Mutating a minibinder against the ribosome-associated translation inhibitor RaiA

The starting design was a 68-residue minibinder that laid its second and third helices against RaiA, a ribosome-associated translation inhibitor from the Bacteroidota/Chlorobiota group. All structures and outcomes described here were computed, and none was measured in a laboratory.

Target sequence: MKITITSRHFKAHETLTAEIESKLNDLSKYNEEILHADVILSYEKPTHSIKISEILVKLKDKLLTAKESDDDFSKSFDKALSKIENQLLKHKDKINSRKHEAQRSSN

Starting binder sequence: MTRRERARALYNEARRLIRKYKIEGPGITLKMNYAKDQVKTAETDEELDDLIELLEEFLKDLKEFIAD

Computed backbone of the complex, before any changes:
Amino acid sequence: MKITITSRHFKAHETLTAEIESKLNDLSKYNEEILHADVILSYEKPTHSIKISEILVKLKDKLLTAKESDDDFSKSFDKALSKIENQLLKHKDKINSRKHEAQRSSN
Amino acid sequence: MTRRERARALYNEARRLIRKYKIEGPGITLKMNYAKDQVKTAETDEELDDLIELLEEFLKDLKEFIAD
Repeated sequence: MKITITSRHFKAHETLTAEIESKLNDLSKYNEEILHADVILSYEKPTHSIKISEILVKLKDKLLTAKESDDDFSKSFDKALSKIENQLLKHKDKINSRKHEAQRSSN
Repeated sequence: MTRRERARALYNEARRLIRKYKIEGPGITLKMNYAKDQVKTAETDEELDDLIELLEEFLKDLKEFIAD
């Protein structure tokens, strides 16, 4: 899995990026082939403490996205990651259904 | 309006806003490339509904970004 972490207009501390990479690598437990995981960290406004994490997970034929905010990047990332995990589960169920349907149609 | 026609209209509106306001970012590029491909290649109504939902949320984000 290729991981890219982008911090818009600031430099993220390496402990945060290491945490994000570790948690993204745990997504392998969903048994999906993830091609790319992109995390974009930003502020809502320069003078505010609202911290935004956006996660984009590229699968073979689908892009999963989630965007969350909190007063801490670790919290906003965890919320966005939870949404990604739910989407991975939903996509796994859809892929299994398509395999059965496509196999029957081919016959 | 078919699902594919709606998805294409949403994609075109997102492209218009991005060009007009010179919006940039890796998340924007990834979403635009994905949507451009999926408008053409999605096979089922469910896939098109998923794409429409993604594009509607993306447009909401773009409009909020522009308002700042």

Binder helix 2 lay across the target's strands. Its P26 rested on target T6 and I40, L30 on target D38 and L56, and Y34 on target K62 and L63. Binder K31 lay against target L56 and T65 and formed a salt bridge with target E54. From helix 3, E46 paired with target K94, and D50 with target K62 and K94. Each trial placed mutations in the best binder so far, called the incumbent.

Trial 1 combined P26F, G27I and K31R in helix 2. The proline and lysine made the contacts just described, while the glycine grazed target I40 and L56. In this variant, predicted recognition of the target was far poorer. No reliable arrangement of the complex emerged. The larger side chains may have crowded the helix off the strands, although no single mutation could be blamed.

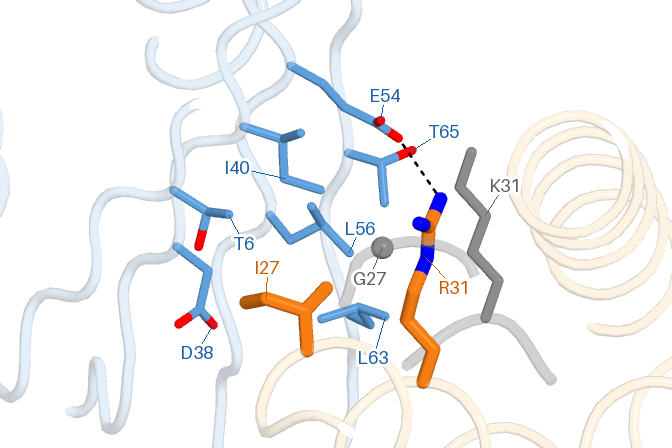
K31R and G27I near target I40, E54, L56 and T65, with old side chains in gray, new ones in orange and target residues in blue. In every panel, a dashed line is a polar contact in that particular model; the description keeps to bonds found in a majority of the models.

Trial 2 made E57Q and F65E in helix 3, where neither residue had a lasting target contact, and D68Q at the terminus, which brushed target K45. The effect was a probable improvement, and the variant became the incumbent. Q57 and E65 made no consistent contact, Q68 brushed target E44, and binder E46 now leaned on target R98. These contacts did not clearly explain the gain.

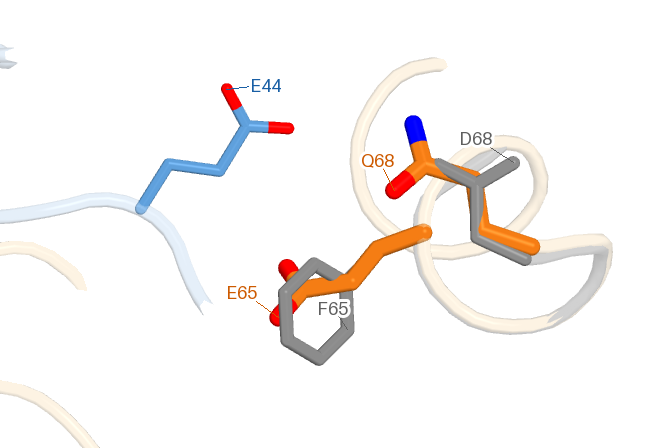
D68Q and F65E with target E44, the old binder superimposed on the new pose.

Trial 3 introduced P26E, G27A and Q38D in helix 2. P26 now sat on target R8 and I40, G27 grazed target I40, E54 and L56, and Q38 just reached target D61. With these mutations, the complex was predicted to form far less readily. Binder E26 lay on target T6, A27 met target I40, and the new aspartate paired with target K58. The new contacts may not have compensated for losing the proline's fit.

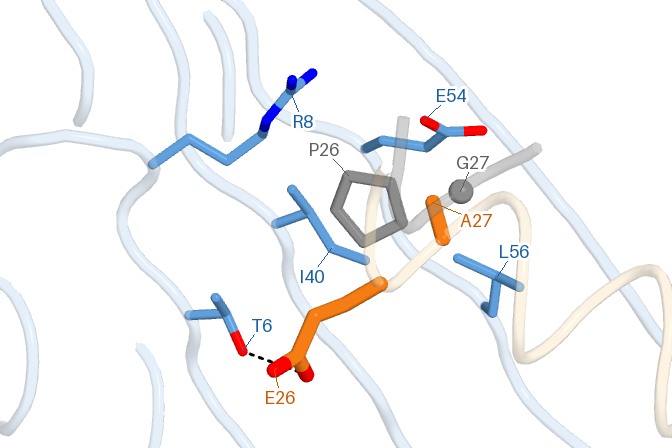
P26E and G27A beside target T6, R8 and I40.

Trial 4 brought together P26Y, K31V and E46Y. It replaced the proline on target R8 and I40, the lysine paired with target E54, and the glutamate paired with target K94 and R98. Relative to the incumbent, the variant was a much poorer predicted binder. It could not be placed on the target with confidence. Removing salt bridges from both helices while enlarging position 26 offered several possible causes.

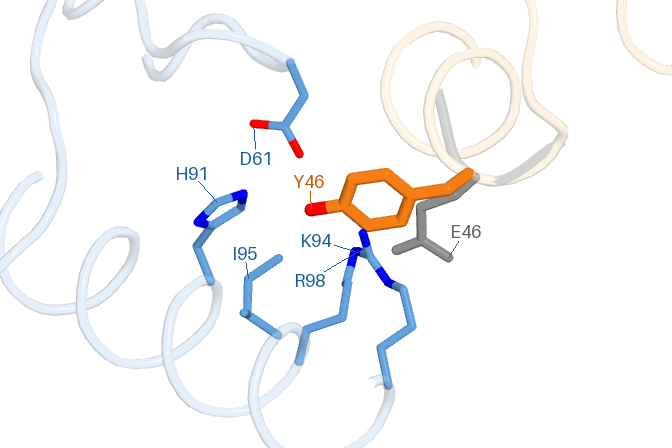
E46Y near target K94 and R98, the variant superimposed on the earlier design's pose.

Trial 5 tested Y34R, E46S and E53M. Y34 lay against target K58 and L63, while in helix 3, E46 paired with target K94 and R98, and E53 with target K90. The computed outcome for binding was essentially no change, so the incumbent stayed. In a shifted pose, R34 rested on target H36 and paired with target D38, S46 skimmed target D61 and K62, and M53 had no regular partner. Binder P26 left target R8 and I40, but binder E24 and I28 engaged that arginine. One set of contacts had apparently been traded for another of similar worth.

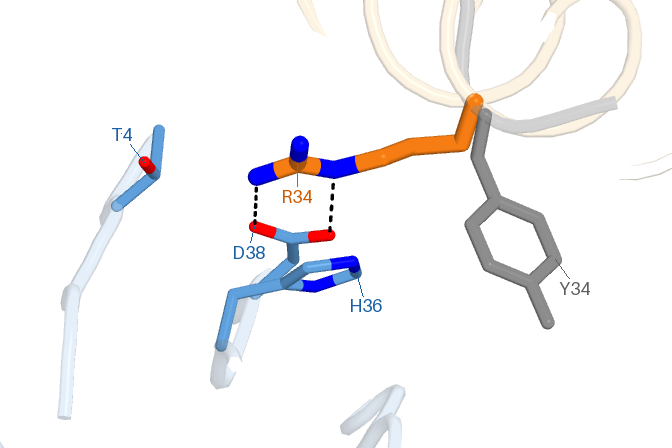
Y34R with target T4, H36 and D38, the old binder superimposed on the new pose.

Trial 6 combined Y34F, E53L and L54R. Binder Y34 and L54 both touched target L63, the tyrosine also met target K58, and binder E53 paired with target K90. This variant was expected to bind far worse. It had no dependable pose. An arginine beside the nonpolar target L63 was a plausible cause, but its effect could not be separated from the loss of the tyrosine hydroxyl or the salt bridge.

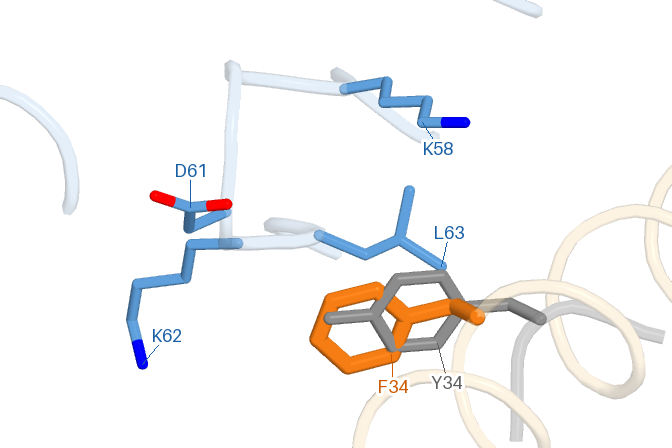
Y34F among target K58, D61, K62 and L63.

Trial 7 made P26W, Y34V and E46Y, at residues that touched target R8 and I40, K58 and L63, and K94 and R98, respectively. Modelled recognition of the target was much poorer. The complex took no well-defined form, perhaps because separate parts of the interface had been disturbed at once.

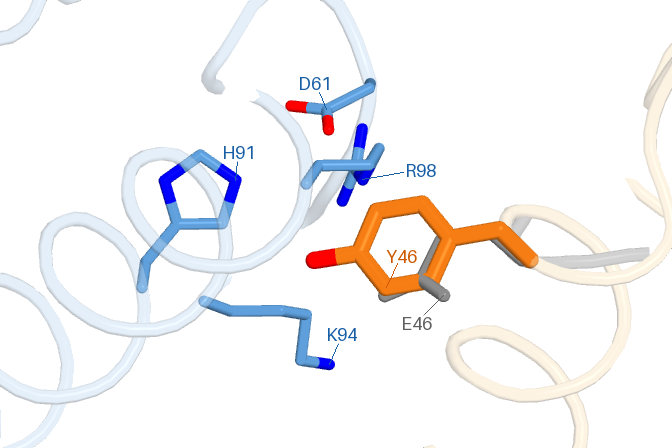
E46Y near target H91, K94 and R98, the variant superimposed on the earlier design's pose.

Trial 8 made the single mutation L54E, at the helix 3 leucine that rested on target L63. The effect was a probable impairment, and a large one. No trustworthy pose remained. A carboxylate is costly to remove from water, and a leucine offers it no partner, so this site probably needed a nonpolar side chain. That reading also fitted the variant containing L54R.

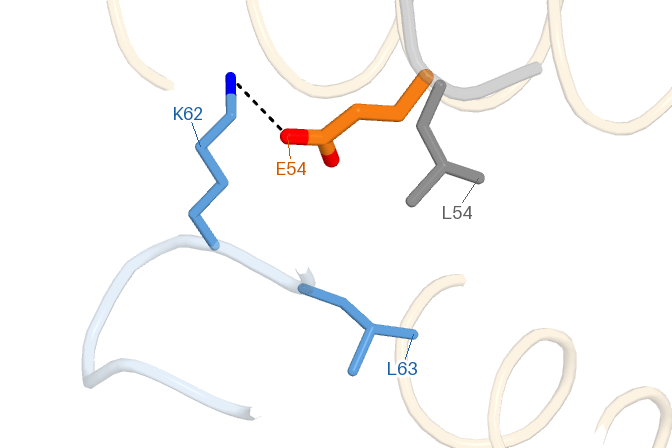
L54E beside target K62 and L63.

Trial 9 tested Y34I alone, replacing the ring that lay against target K58 and L63. The complex was predicted to form much less readily. I34 still touched target L63, but the binder shifted, taking P26 off target R8 and I40, and L30 off target L56. A short, beta-branched residue may have lacked the reach of tyrosine or arginine, an explanation also consistent with the variant containing Y34V.

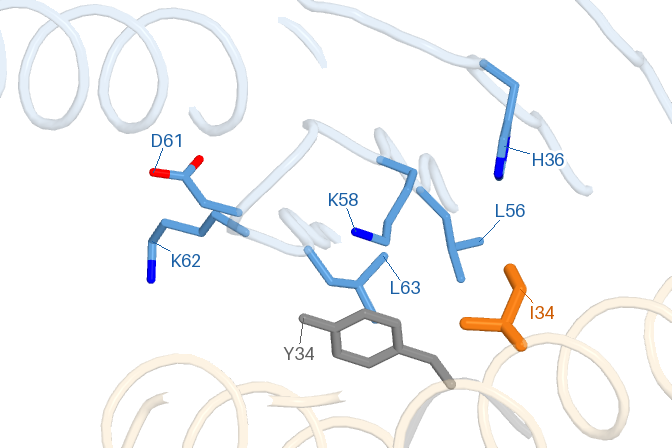
Y34I with target K58, K62 and L63.

Trial 10 lengthened a helix 3 side chain through D50E. The aspartate had lain against target K62 and paired with both it and target K94. The mutation made a better predicted binder, which became the incumbent. E50 kept those salt bridges and also reached target K90. Elsewhere, binder P26 gained target T6, and L30 exchanged target D38 for H36 and L63. The extra methylene probably carried the charge further into the cluster of lysines.

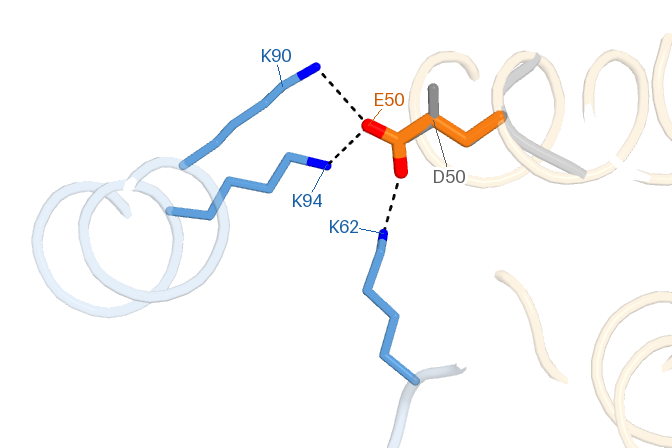
D50E with target K62, K90 and K94, the old binder superimposed on the new pose.

Trial 11 introduced P26D, where the proline now nestled against target T6, R8 and I40. The predicted outcome for binding was a steep decline. D26 formed a hydrogen bond to target T6 but lost the packing, and the salt bridges from binder E50 to target K90 and from binder D61 to target K67 disappeared. Together with the glutamate and aromatic variants, this suggested that the site suited a compact, nonpolar ring.

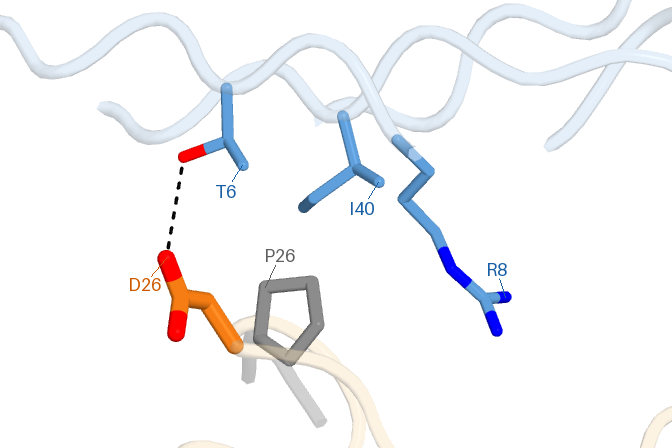
P26D beside target T6, R8 and I40.

Trial 12 combined G25S, E50D and L54I. G25, in the loop before helix 2, had no settled contact, E50 paired with target K62, K90 and K94, and L54 now only grazed target L63 and T65. The variant was computed to bind far worse. S25 brushed target R8 and I54 rested on target L63, while D50 retained only target K62. Given trial 10, the shortened acid was the likeliest cause, although it was not isolated here.

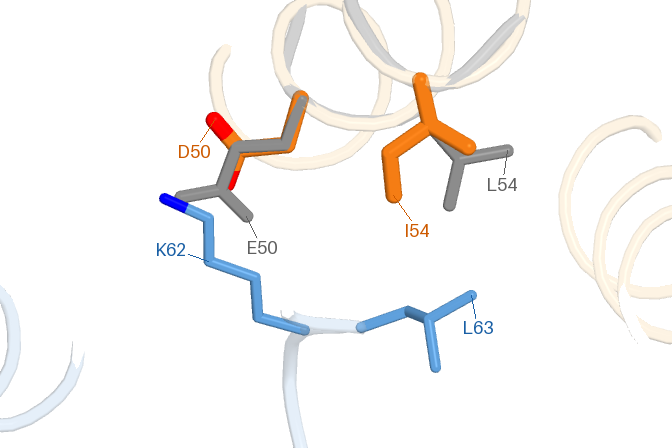
E50D and L54I with target K62 and L63, the old binder superimposed on the new pose.

Trial 13 made E50Q, exchanging the glutamate among those target lysines for a neutral residue of similar size. Predicted recognition of the target was far poorer. Q50 scarcely reached target K62, the pose moved, and binder E65 lost a salt bridge to target R8. Position 50 therefore appeared to need negative charge as well as length.

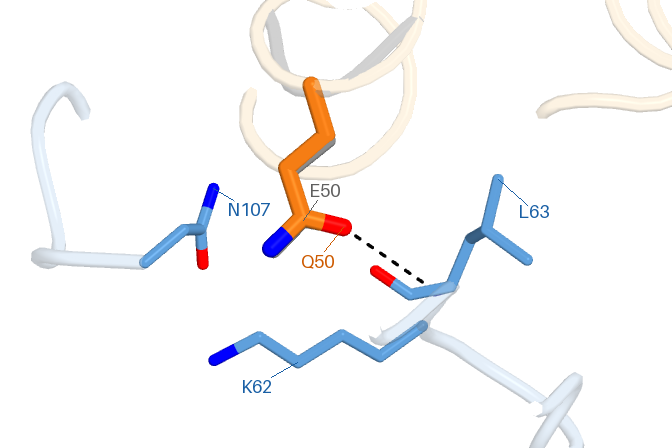
E50Q with target K62 and L63, the old binder superimposed on the new pose.

Trial 14 tested E47Q, at a helix 3 glutamate that paired with target R98. The effect was a probable impairment, though milder than that of E50Q. Q47 only skimmed target D61, and binder E50 lost its link to target K90. The charge at position 47 probably helped hold helix 3 against this basic surface.

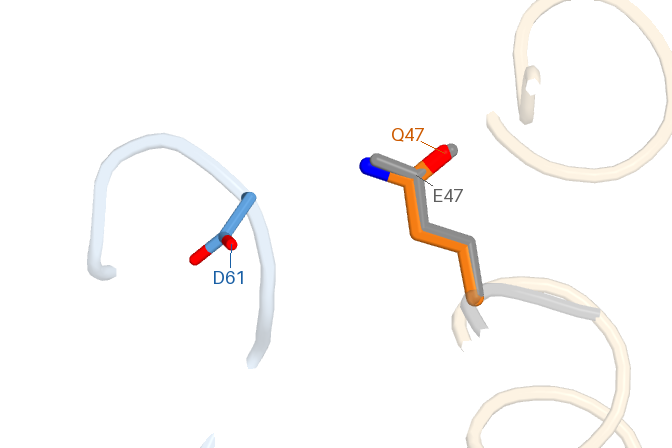
E47Q with target D61, the old binder superimposed on the new pose.

Trial 15 combined G25S, L54I and F58A. Neither the loop glycine nor the helix 3 phenylalanine had a persistent target contact, and the leucine lightly touched target L63 and T65. The complex was predicted to form far more readily, and the variant became the incumbent. I54 settled on target L63, S25 brushed target R8, and the backbone of binder E24 formed a hydrogen bond to that arginine. A58 had no regular partner. Since trial 12 had also contained G25S and L54I, the contrast lay in keeping E50, adding F58A, or both. Removing the bulky ring may have let the helices settle differently, but the contacts did not establish this.

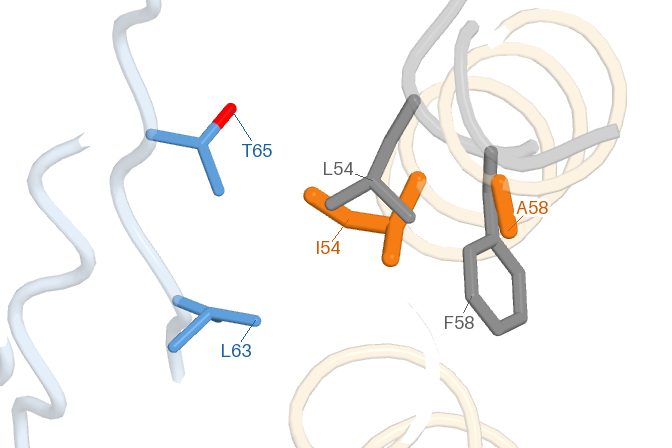
L54I and F58A near target L63 and T65.

Trial 16 introduced L30D, Q38E and A58L. L30 lay on target D38 and L56, whereas the other two residues had no sustained target contact. Relative to the incumbent, the variant was a far poorer binder in the prediction. D30 sat close to the like charge of target D38, E38 and L58 found no partners, and binder E24 and P26 lost their hold on target R8. Repulsion and lost nonpolar packing at position 30 were the simplest explanation, though the other mutations may have contributed.

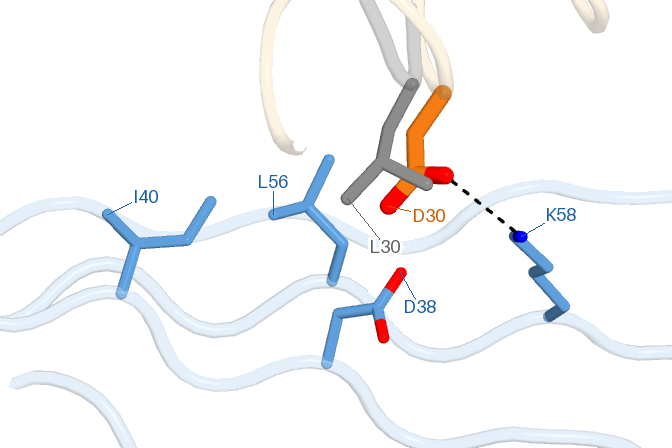
L30D among target D38, I40, L56 and K58.

Trial 17 made K31F in helix 2. The lysine paired with target E54 and lay along target L56, but also sat near the positive charge of target K67. The expected outcome for binding was a large decline. No credible pose was obtained. The salt bridge probably outweighed the nearby repulsion, and a rigid ring may have fitted poorly where a flexible chain had lain.

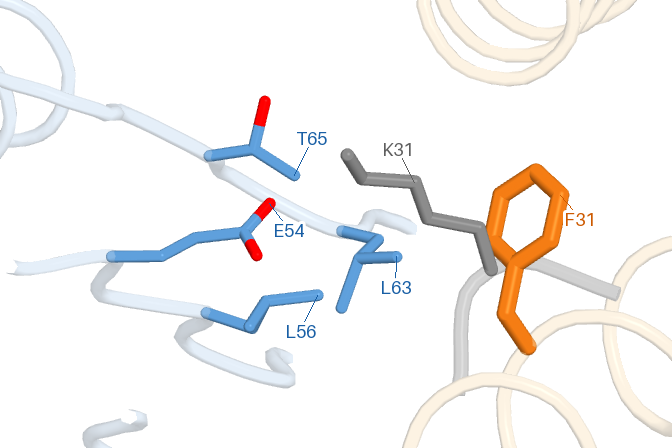
K31F near target E54, L56 and T65, the variant superimposed on the earlier design's pose.

The best design overall was that of trial 15. It carried E57Q, F65E and D68Q from trial 2, D50E from trial 10, and its own G25S, L54I and F58A. Its interface was modelled with confidence, and its predicted binding was far better than that of the starting design.

Final binder sequence: MTRRERARALYNEARRLIRKYKIESPGITLKMNYAKDQVKTAETDEELDELIEILEQALKDLKEEIAQ

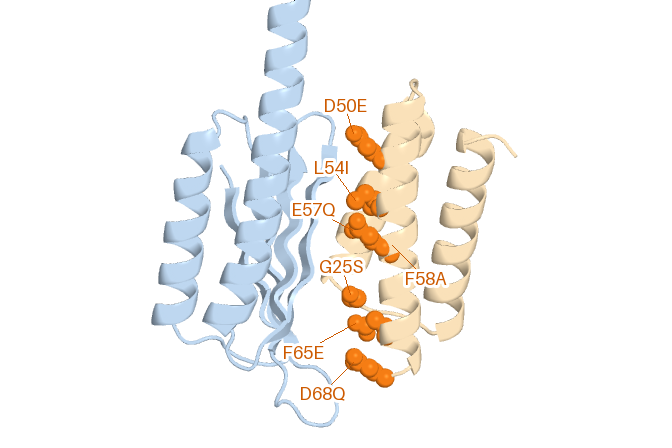
The whole final complex, with the target in pale blue, the binder in pale orange and side chains that differ from the start as orange spheres.

Against RaiA, the predictions favored close packing on the strands, bordered by complementary charges. In helix 2, this meant a compact proline at 26 against target R8 and I40, a leucine at 30 over target D38 and L56, a lysine at 31 paired with target E54, and a tyrosine at 34 on target K62 and L63. Arginine at 34 was tolerated in one combination, with a shifted pose. In helix 3, they favored a nonpolar residue at 54 against target L63 and a glutamate at 50 facing target K62 and the nearby lysines, supported by another glutamate at 47. The best design also had serine at 25 and alanine at 58, and it joined binder E46 to target K94 and R98, Q57 to target T65, binder D61 and E64 to target K67, and E65 to target R8, although none of these was tested alone.

The clearest changes to avoid, according to the predictions, were an acid at binder position 26 or 54, an aromatic ring at 31, a short branched residue at 34, and loss of charge at 47 or 50. Evidence from combined mutations also argued against bulky aromatics at 26, an acid at 30 and arginine at 54.